Designing a nanobody against a VapC family toxin

The target is a type II toxin-antitoxin system VapC family toxin from Myxococcales.

Target sequence: MRLLLDTCALLWFVDDADQLSATARQQLADGDNEVFVSVASYWEIVIKYHKGRLELPCEPDEWFSAAVAEDALLDVEAPDITALHRLGSPGEHKDPFDRLLIATASRLDLAIVTSDVRFAPYGVKVVW

Starting nanobody, numbered sequentially along its chain: QVQLQESGGGLVQAGGSLRLSCAGSGRTFSKFYLAWFRQAPGKEREFVSSINTGGSAIVYRDSVKGRFTIARDNAANAVYLQMNSLKPEDTAVYYCAAINLMEGARYWGQGTQVTVSS

Predicted structure:
């Protein structure tokens, strides 16, 4: 299975936090699955860190680089964002980072690892 | 809401060892990234080492890699820093930190002095 972490799932996965569901944890630990991360999540983390909404034990670039290396995450480097305006708002989800994740998952046929119920109305596969 | 208390500092000869301890109260450490920082006189506080909430990822400042070891014991509500092959440049006040990523919260201990004589 090819999986795309949303931002919260990424944070919980790297932190080995209890908030990560048993299903998500099992799928992310399965060596047959490919786990992807988007620059959209890195950007959201940087914004929250500078706003004081997120704390990290080190600088965001150091944290993200270590997470990618330690957990063998695959970076989605150049998502095609040209169709974002056609995505619509069936779940009334307006967060631009989440919309980019949804568009990326739809185009690359990835399942999104997320606890956010607002992703499913877009027709993307959700793992939680 | 979490209180942190460091111990184990002191005076040691270069090449010696010390083990720092940090005990937590008020909240269990099981929900926190745990870290050690240090501050030498006239310098900014700097990162030394961290261990994630689950204990699966450990980071060290380059200058202490191979000499320092961080460990956590959630049952004892404690984090430790084993410092070997100490150098005079390791002289600083060492601070324990507990960090809740999603709450955006960071808690500090009072610090413990480490002095390494040549």
């Amino acid at each position: 299975m090819r999986l795309l972490l949303d931002t919260c799932a990424l944070l919980w996965f790297v932190d080995d936090a209890d908030q990560l569901s048993a299903t998500a944890r099992q799928q992310l630990a399965d060596g047959d699955n490919e786990v992807f991360v988007s620059v959209a999540s890195y950007w959201e983390i940087v914004i929250k860190y500078h706003k004081g909404r997120l704390e990290l034990p080190c600088e965001p670039d150091e944290w993200f680089s270590a997470a990618v290396a330690e957990d063998a995450l695959l970076d989605v480097e150049a998502p095609d964002i040209t169709a974002l305006h056609r995505l619509g708002s069936p779940g009334e989800h307006k967060d631009p980072f989440d919309r980019l994740l949804i568009a990326t998952a739809s185009r690359l046929d990835l399942a999104i690892v997320t606890s956010d119920v607002r992703f499913a109305p877009y027709g993307v596969k959700v793992v939680w | 809401q979490v209180q942190l208390q460091e111990s184990g500092g002191g005076l040691v000869q270069a090449g010696g060892s010390l083990r720092l301890s940090c005990a937590g109260s008020g909240r269990t450490f099981s929900k926190f990234y745990l870290a050690w920082f240090r501050q030498a006189p006239g310098k900014e506080r700097e990162f030394v080492s961290s261990i994630n909430t689950g204990g699966s990822a450990i980071v060290y400042r380059d200058s202490v890699k191979g000499r320092f070891t961080i460990a956590r014991d959630n049952a004892a509500n404690a984090v430790y820093l084993q410092m070997n092959s100490l150098k005079p440049e390791d002289t600083a006040v060492y601070y324990c930190a507990a960090i809740n990523l999603m709450e955006g919260a960071r808690y500090w201990g009072q610090g413990t002095q480490v002095t390494v004589s040549s």

Every structure and effect on binding described here comes from computation, and none has been measured.

Does the binder replacement S56→M, in CDR2, strengthen or weaken the complex with the target? It is predicted to weaken it. S56 only grazes the target's D16, yet with methionine the binder can no longer be placed reliably. A long side chain may fit poorly at this edge of the interface. The starting design remains the running best.

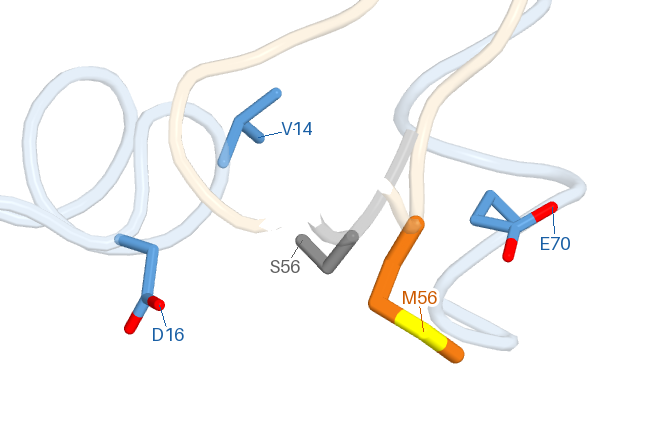
S56→M, with the old side chain in gray, the new one in orange and the target's V14, D16 and E70 in blue. Here and below, any dashes link polar atoms that lie close in one sampled model; the text counts only contacts that most of the models share.

What is K31→V, in CDR1, likely to do to binding? The prediction is that it enhances it. K31 forms a salt bridge with the target's D18, whereas valine makes no lasting contact. Elsewhere, the binder's S56 settles against the target's D16 and its L101 against D15, while its Y33 stops packing against D15. The salt bridge appears dispensable, and the gain may come from a small shift in how the loops sit. This mutant becomes the running best.

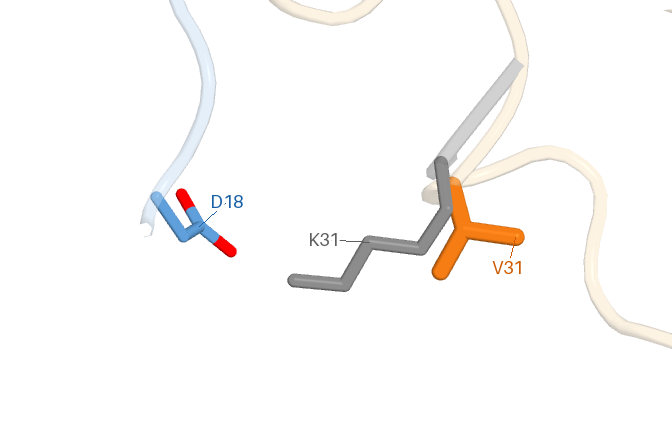
K31→V, shown with the target's D18.

After N52→T, in CDR2, does the binder hold the target more or less avidly? Far less avidly, in the model. N52 hydrogen-bonds to the backbone of the target's V14 and rests against D15, while the mutant has no dependable docking position. Threonine is also polar, but being shorter and branched, it probably cannot reproduce the amide's bond. N52 stays.

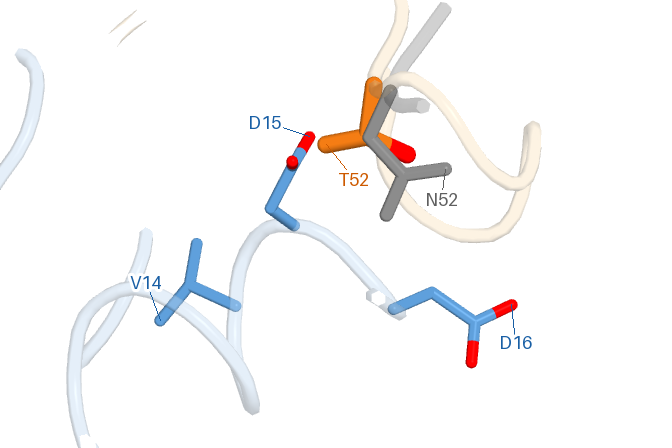
N52→T beside the target's V14, D15 and D16.

Where does G54→D, in CDR2, belong: stronger binder, weaker binder or no change? It is predicted to be a much weaker binder. G54 makes a backbone-to-backbone hydrogen bond with the target's D15, and with aspartate no convincing complex emerges. A side chain may disturb this close approach, and a negative charge is a poor match for the target's D15 and D16. The replacement is dropped.

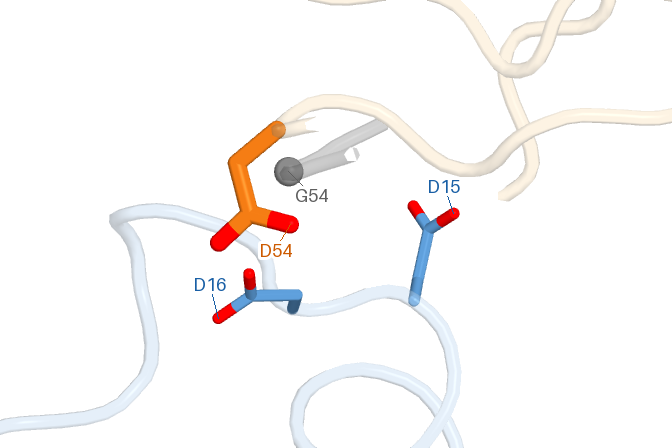
G54→D laid onto the earlier design's pose, with the target's D15 and D16.

If the running best acquires V59→N, in CDR2, which way does binding move? Sharply downward, by prediction. V59 has no persistent target contact, yet asparagine leaves the binder's placement uncertain. No lost contact explains this, though valine may help support the loop's shape. V59 is kept.

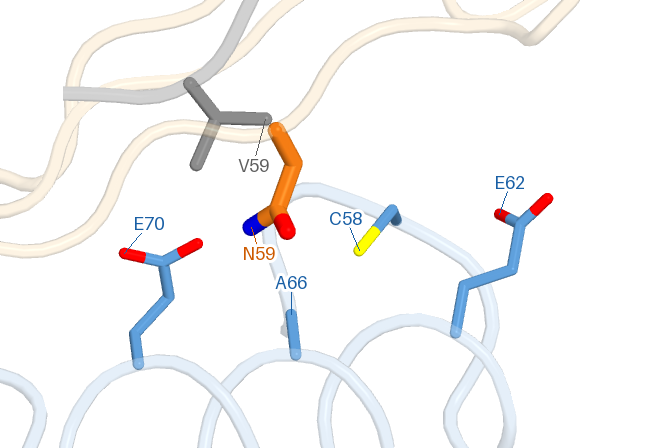
V59→N near the target's C58, E62, A66 and E70.

In what direction, if any, does L101→K, in CDR3, move binding? Computed binding falls steeply. L101 lies against the target's D15 and L56, and its backbone hydrogen-bonds to that of E55. The lysine mutant finds no well-defined binding position. Despite the nearby acids, this spot seems to need a nonpolar side chain, perhaps because a charge is costly to bury. The running best is unchanged.

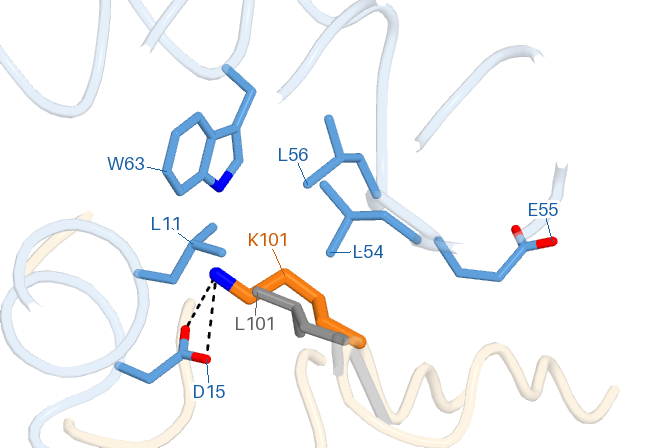
L101→K among the target's L11, D15, L54, E55, L56 and W63.

Does S56→K strengthen or weaken the complex? It greatly weakens the modelled complex. In the running best, S56 touches and hydrogen-bonds to the target's D16. Lysine could in principle pair with that acid, but the mutant cannot be docked with any certainty. As with methionine, length may be the problem. Serine stays.

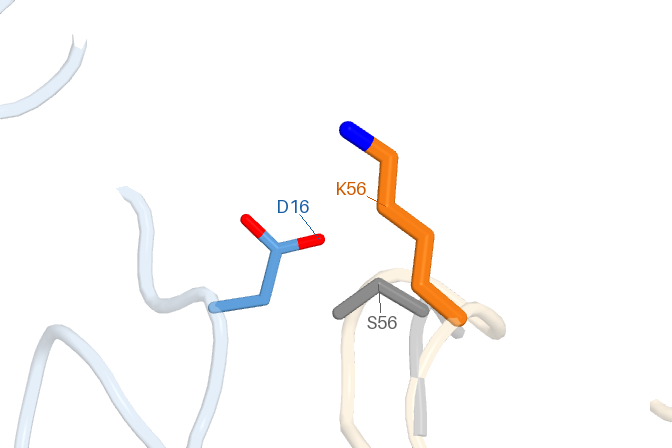
S56→K laid onto the earlier design's pose, with the target's D16.

What is L101→I likely to do to binding? It is expected to enhance it. Isoleucine keeps the backbone bond to the target's E55 and the contact with D15, but leans on L54 in place of L56. The binder's G54 also gains a backbone bond to the target's D16. Branching nearer the backbone may give a better fit while preserving nonpolar character. This mutant is the new running best.

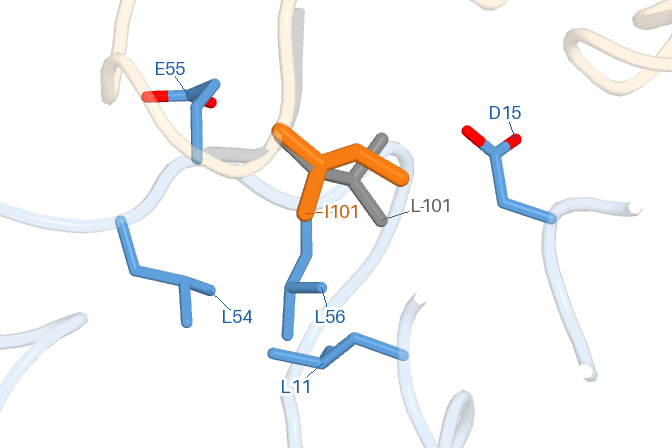
L101→I among the target's L11, D15, L54, E55 and L56.

After G54→P, does the binder hold the target more or less avidly? Much less avidly, the prediction says. G54 now bonds to the backbones of the target's D15 and D16, and the mutant has no trustworthy placement. Proline lacks a backbone NH and restricts the loop's shape, so it plausibly disrupts those bonds, with nothing in this mutant to compensate. Glycine is retained.

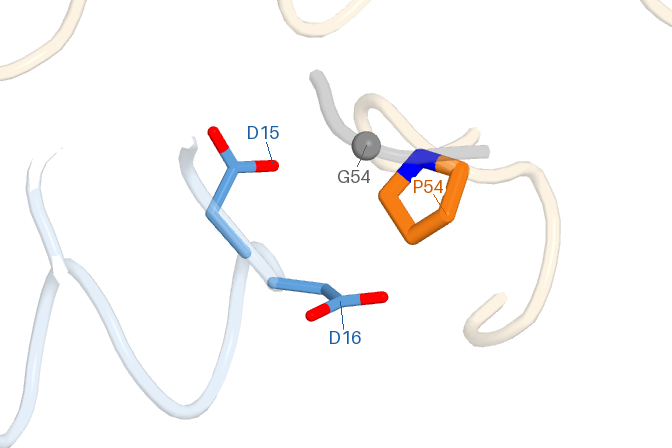
G54→P beside the target's D15 and D16.

Does G54→N sort as a stronger binder, a weaker binder or no change? A far weaker binder, as computed. The model again fails to settle on a complex, where glycine has backbone bonds to the target's D15 and D16. Asparagine is neutral, so charge alone is unlikely to explain the losses here. As it currently sits, the loop seems to leave little room for a side chain. The running best stands.

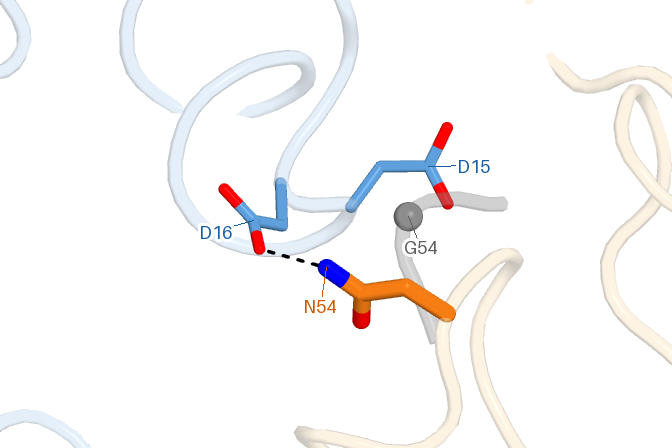
G54→N beside the target's D15 and D16.

Suppose the running best acquires T53→S, in CDR2: which way does binding go? Downward, according to the model. Serine keeps all of threonine's hydrogen bonding to the target's D15 and even packs against it, so the contacts do not account for the loss. Threonine's methyl group may help steady the loop. T53 stays.

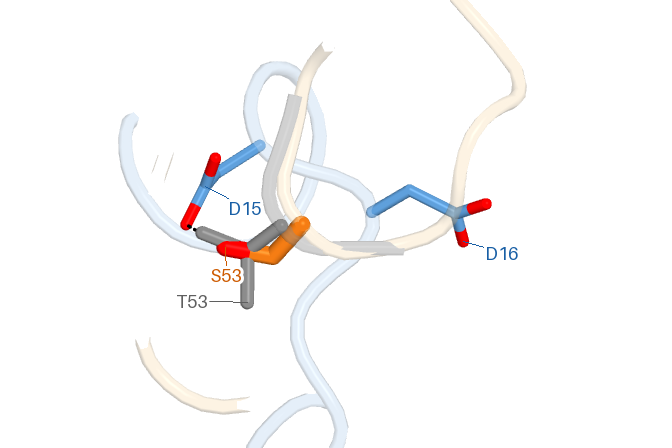
T53→S with the target's D15 and D16.

In what direction, if any, does A105→L, in CDR3, move binding? Predicted binding moves upward. Alanine and leucine both merely brush the target's E55, so no new contact explains the gain. The larger side chain might support CDR3 itself. The mutant takes over as the running best.

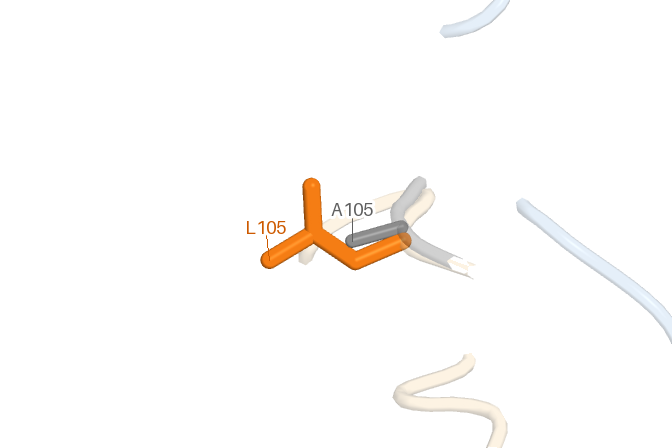
A105→L, with no target residue close enough to be drawn.

Does F32→Y, in CDR1, strengthen or weaken the complex? It is computed to weaken it greatly. Neither ring makes sustained contact with the target, but the binder's G54 loses its backbone bond to the target's D16. The added hydroxyl may upset packing within the binder and displace CDR2. F32 is kept.

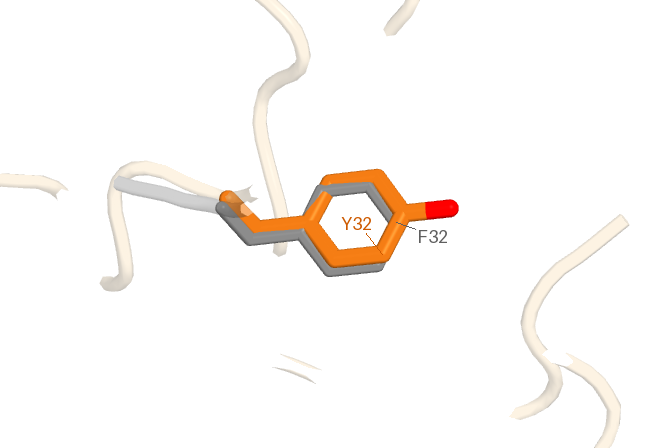
F32→Y, with no target residue near enough to be shown.

What are Y33→H in CDR1, with I101→M and L105→I in CDR3, likely to do to binding? They are predicted to diminish it severely. Histidine rests on the target's P57 as tyrosine does, and position 105 still only skims E55. Methionine keeps isoleucine's contacts with the target's D15 and E55 and adds L56 and P57, while the binder's G54 loses its backbone bond to D16. Wider contact evidently need not mean a better fit, but no single replacement can be blamed. None is carried forward.

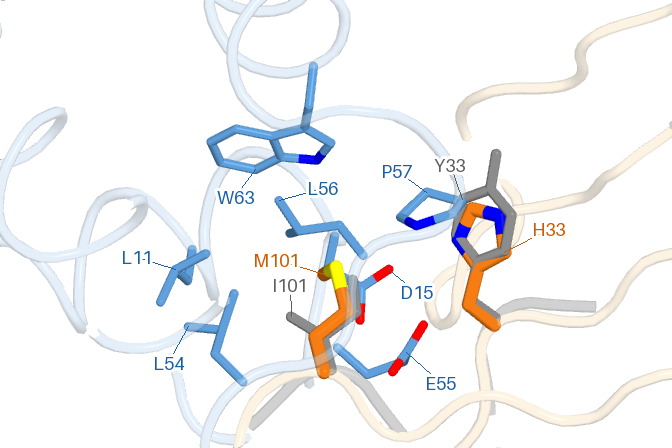
I101→M and Y33→H, with the target's L11, D15, L54, E55, L56, P57 and W63.

After G54→P and A57→L in CDR2, with G104→Q in CDR3, does the binder hold the target more or less avidly? More avidly, as modelled. P54 trades glycine's backbone bonds for packing against the target's D15 and D16. Where A57 has no regular contact, leucine reaches a nonpolar patch formed by the target's V14, W63, A66 and A67. G104 only skirts the target's loop from G52 to E55, whereas glutamine lies against R53 and hydrogen-bonds to its backbone. The binder's Y33 gains hydrogen bonds to the target's D15 and W63 and packs against D15, while its N52 and T53 give up some of their contacts with D15.

Proline alone fares badly in an earlier design, so its effect seems to depend on context. The new contacts may compensate for it or let CDR2 sit differently, but no one replacement can take the credit. All three enter the running best.

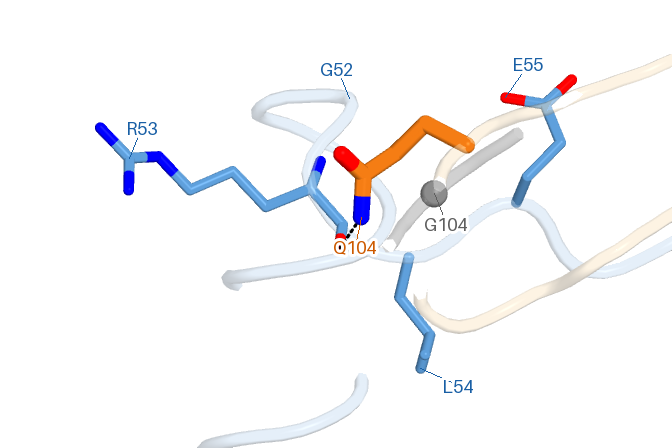
G104→Q beside the target's G52, R53, L54 and E55.

Which bin does S56→F fall into: stronger binder, weaker binder or no change? A weaker binder, by prediction. S56 now lies at the fringe of the target's V14 and E70. Phenylalanine presses against E70, and the binder's M102 gains contact with the target's W12. However, the binder's T53 loses its hydrogen bond to the backbone of the target's D15, and its V59 and I101 lose packing against E62 and E55, respectively. Bulk here probably nudges the binder away from better contacts. Serine is retained.

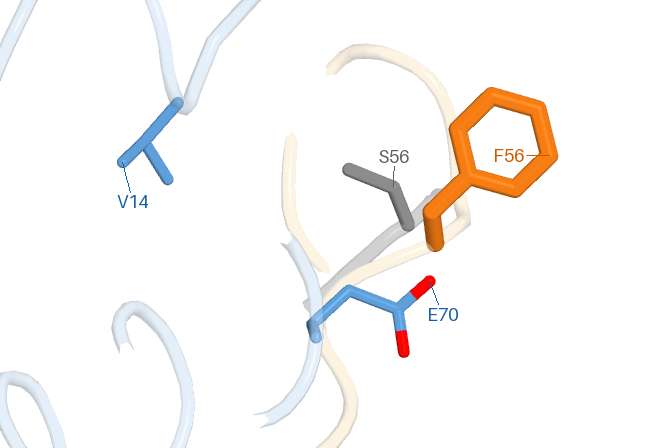
S56→F with the target's V14 and E70.

The best design overall carries K31→V, G54→P, A57→L, L101→I, G104→Q and A105→L. Its interface is modelled with confidence, and it is predicted to bind far better than the starting nanobody.

Final sequence: QVQLQESGGGLVQAGGSLRLSCAGSGRTFSVFYLAWFRQAPGKEREFVSSINTPGSLIVYRDSVKGRFTIARDNAANAVYLQMNSLKPEDTAVYYCAAINIMEQLRYWGQGTQVTVSS

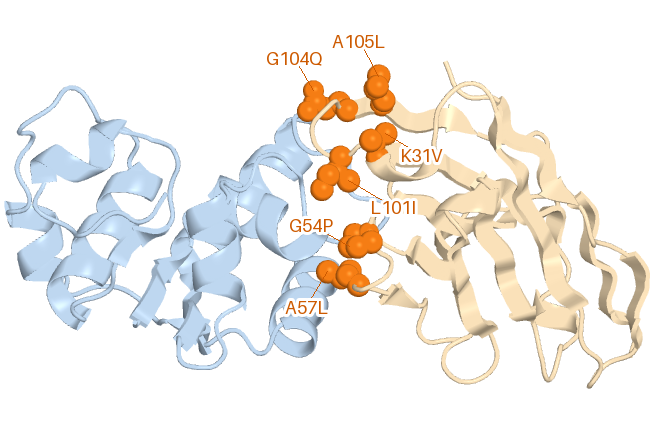
The whole final complex, with the target in pale blue, the binder in pale orange and the side chains that differ from the start as orange spheres.

The predictions favor a binder that grips two regions of this target. Around the target's V14, D15 and D16, they favor neutral hydrogen-bonding side chains: the binder's Y33, N52 and T53. Beside these, nonpolar L57 covers the helical patch at the target's W63, A66 and A67, and V59 meets C58 and E62.

Along the target's loop from R53 to C58, they favor a branched nonpolar residue at binder position 101, with its backbone bonded to E55. The binder's Q104 bonds to the backbone of the target's R53, and its R106 forms a salt bridge with E55. The binder's Y33, F47, S50 and I99 surround the target's P57, while its M102 reaches L11. With little or no target contact, V31, F32 and L105 are also preferred in the binder.

The predictions disfavor bulky side chains at binder position 56, lysine at 56 or 101 despite the acidic neighbors, and asparagine at 59. Even the modest replacements F32→Y, N52→T and T53→S are unfavorable. Position 54 disfavors aspartate and asparagine, and proline appears there in a favored design only alongside L57 and Q104.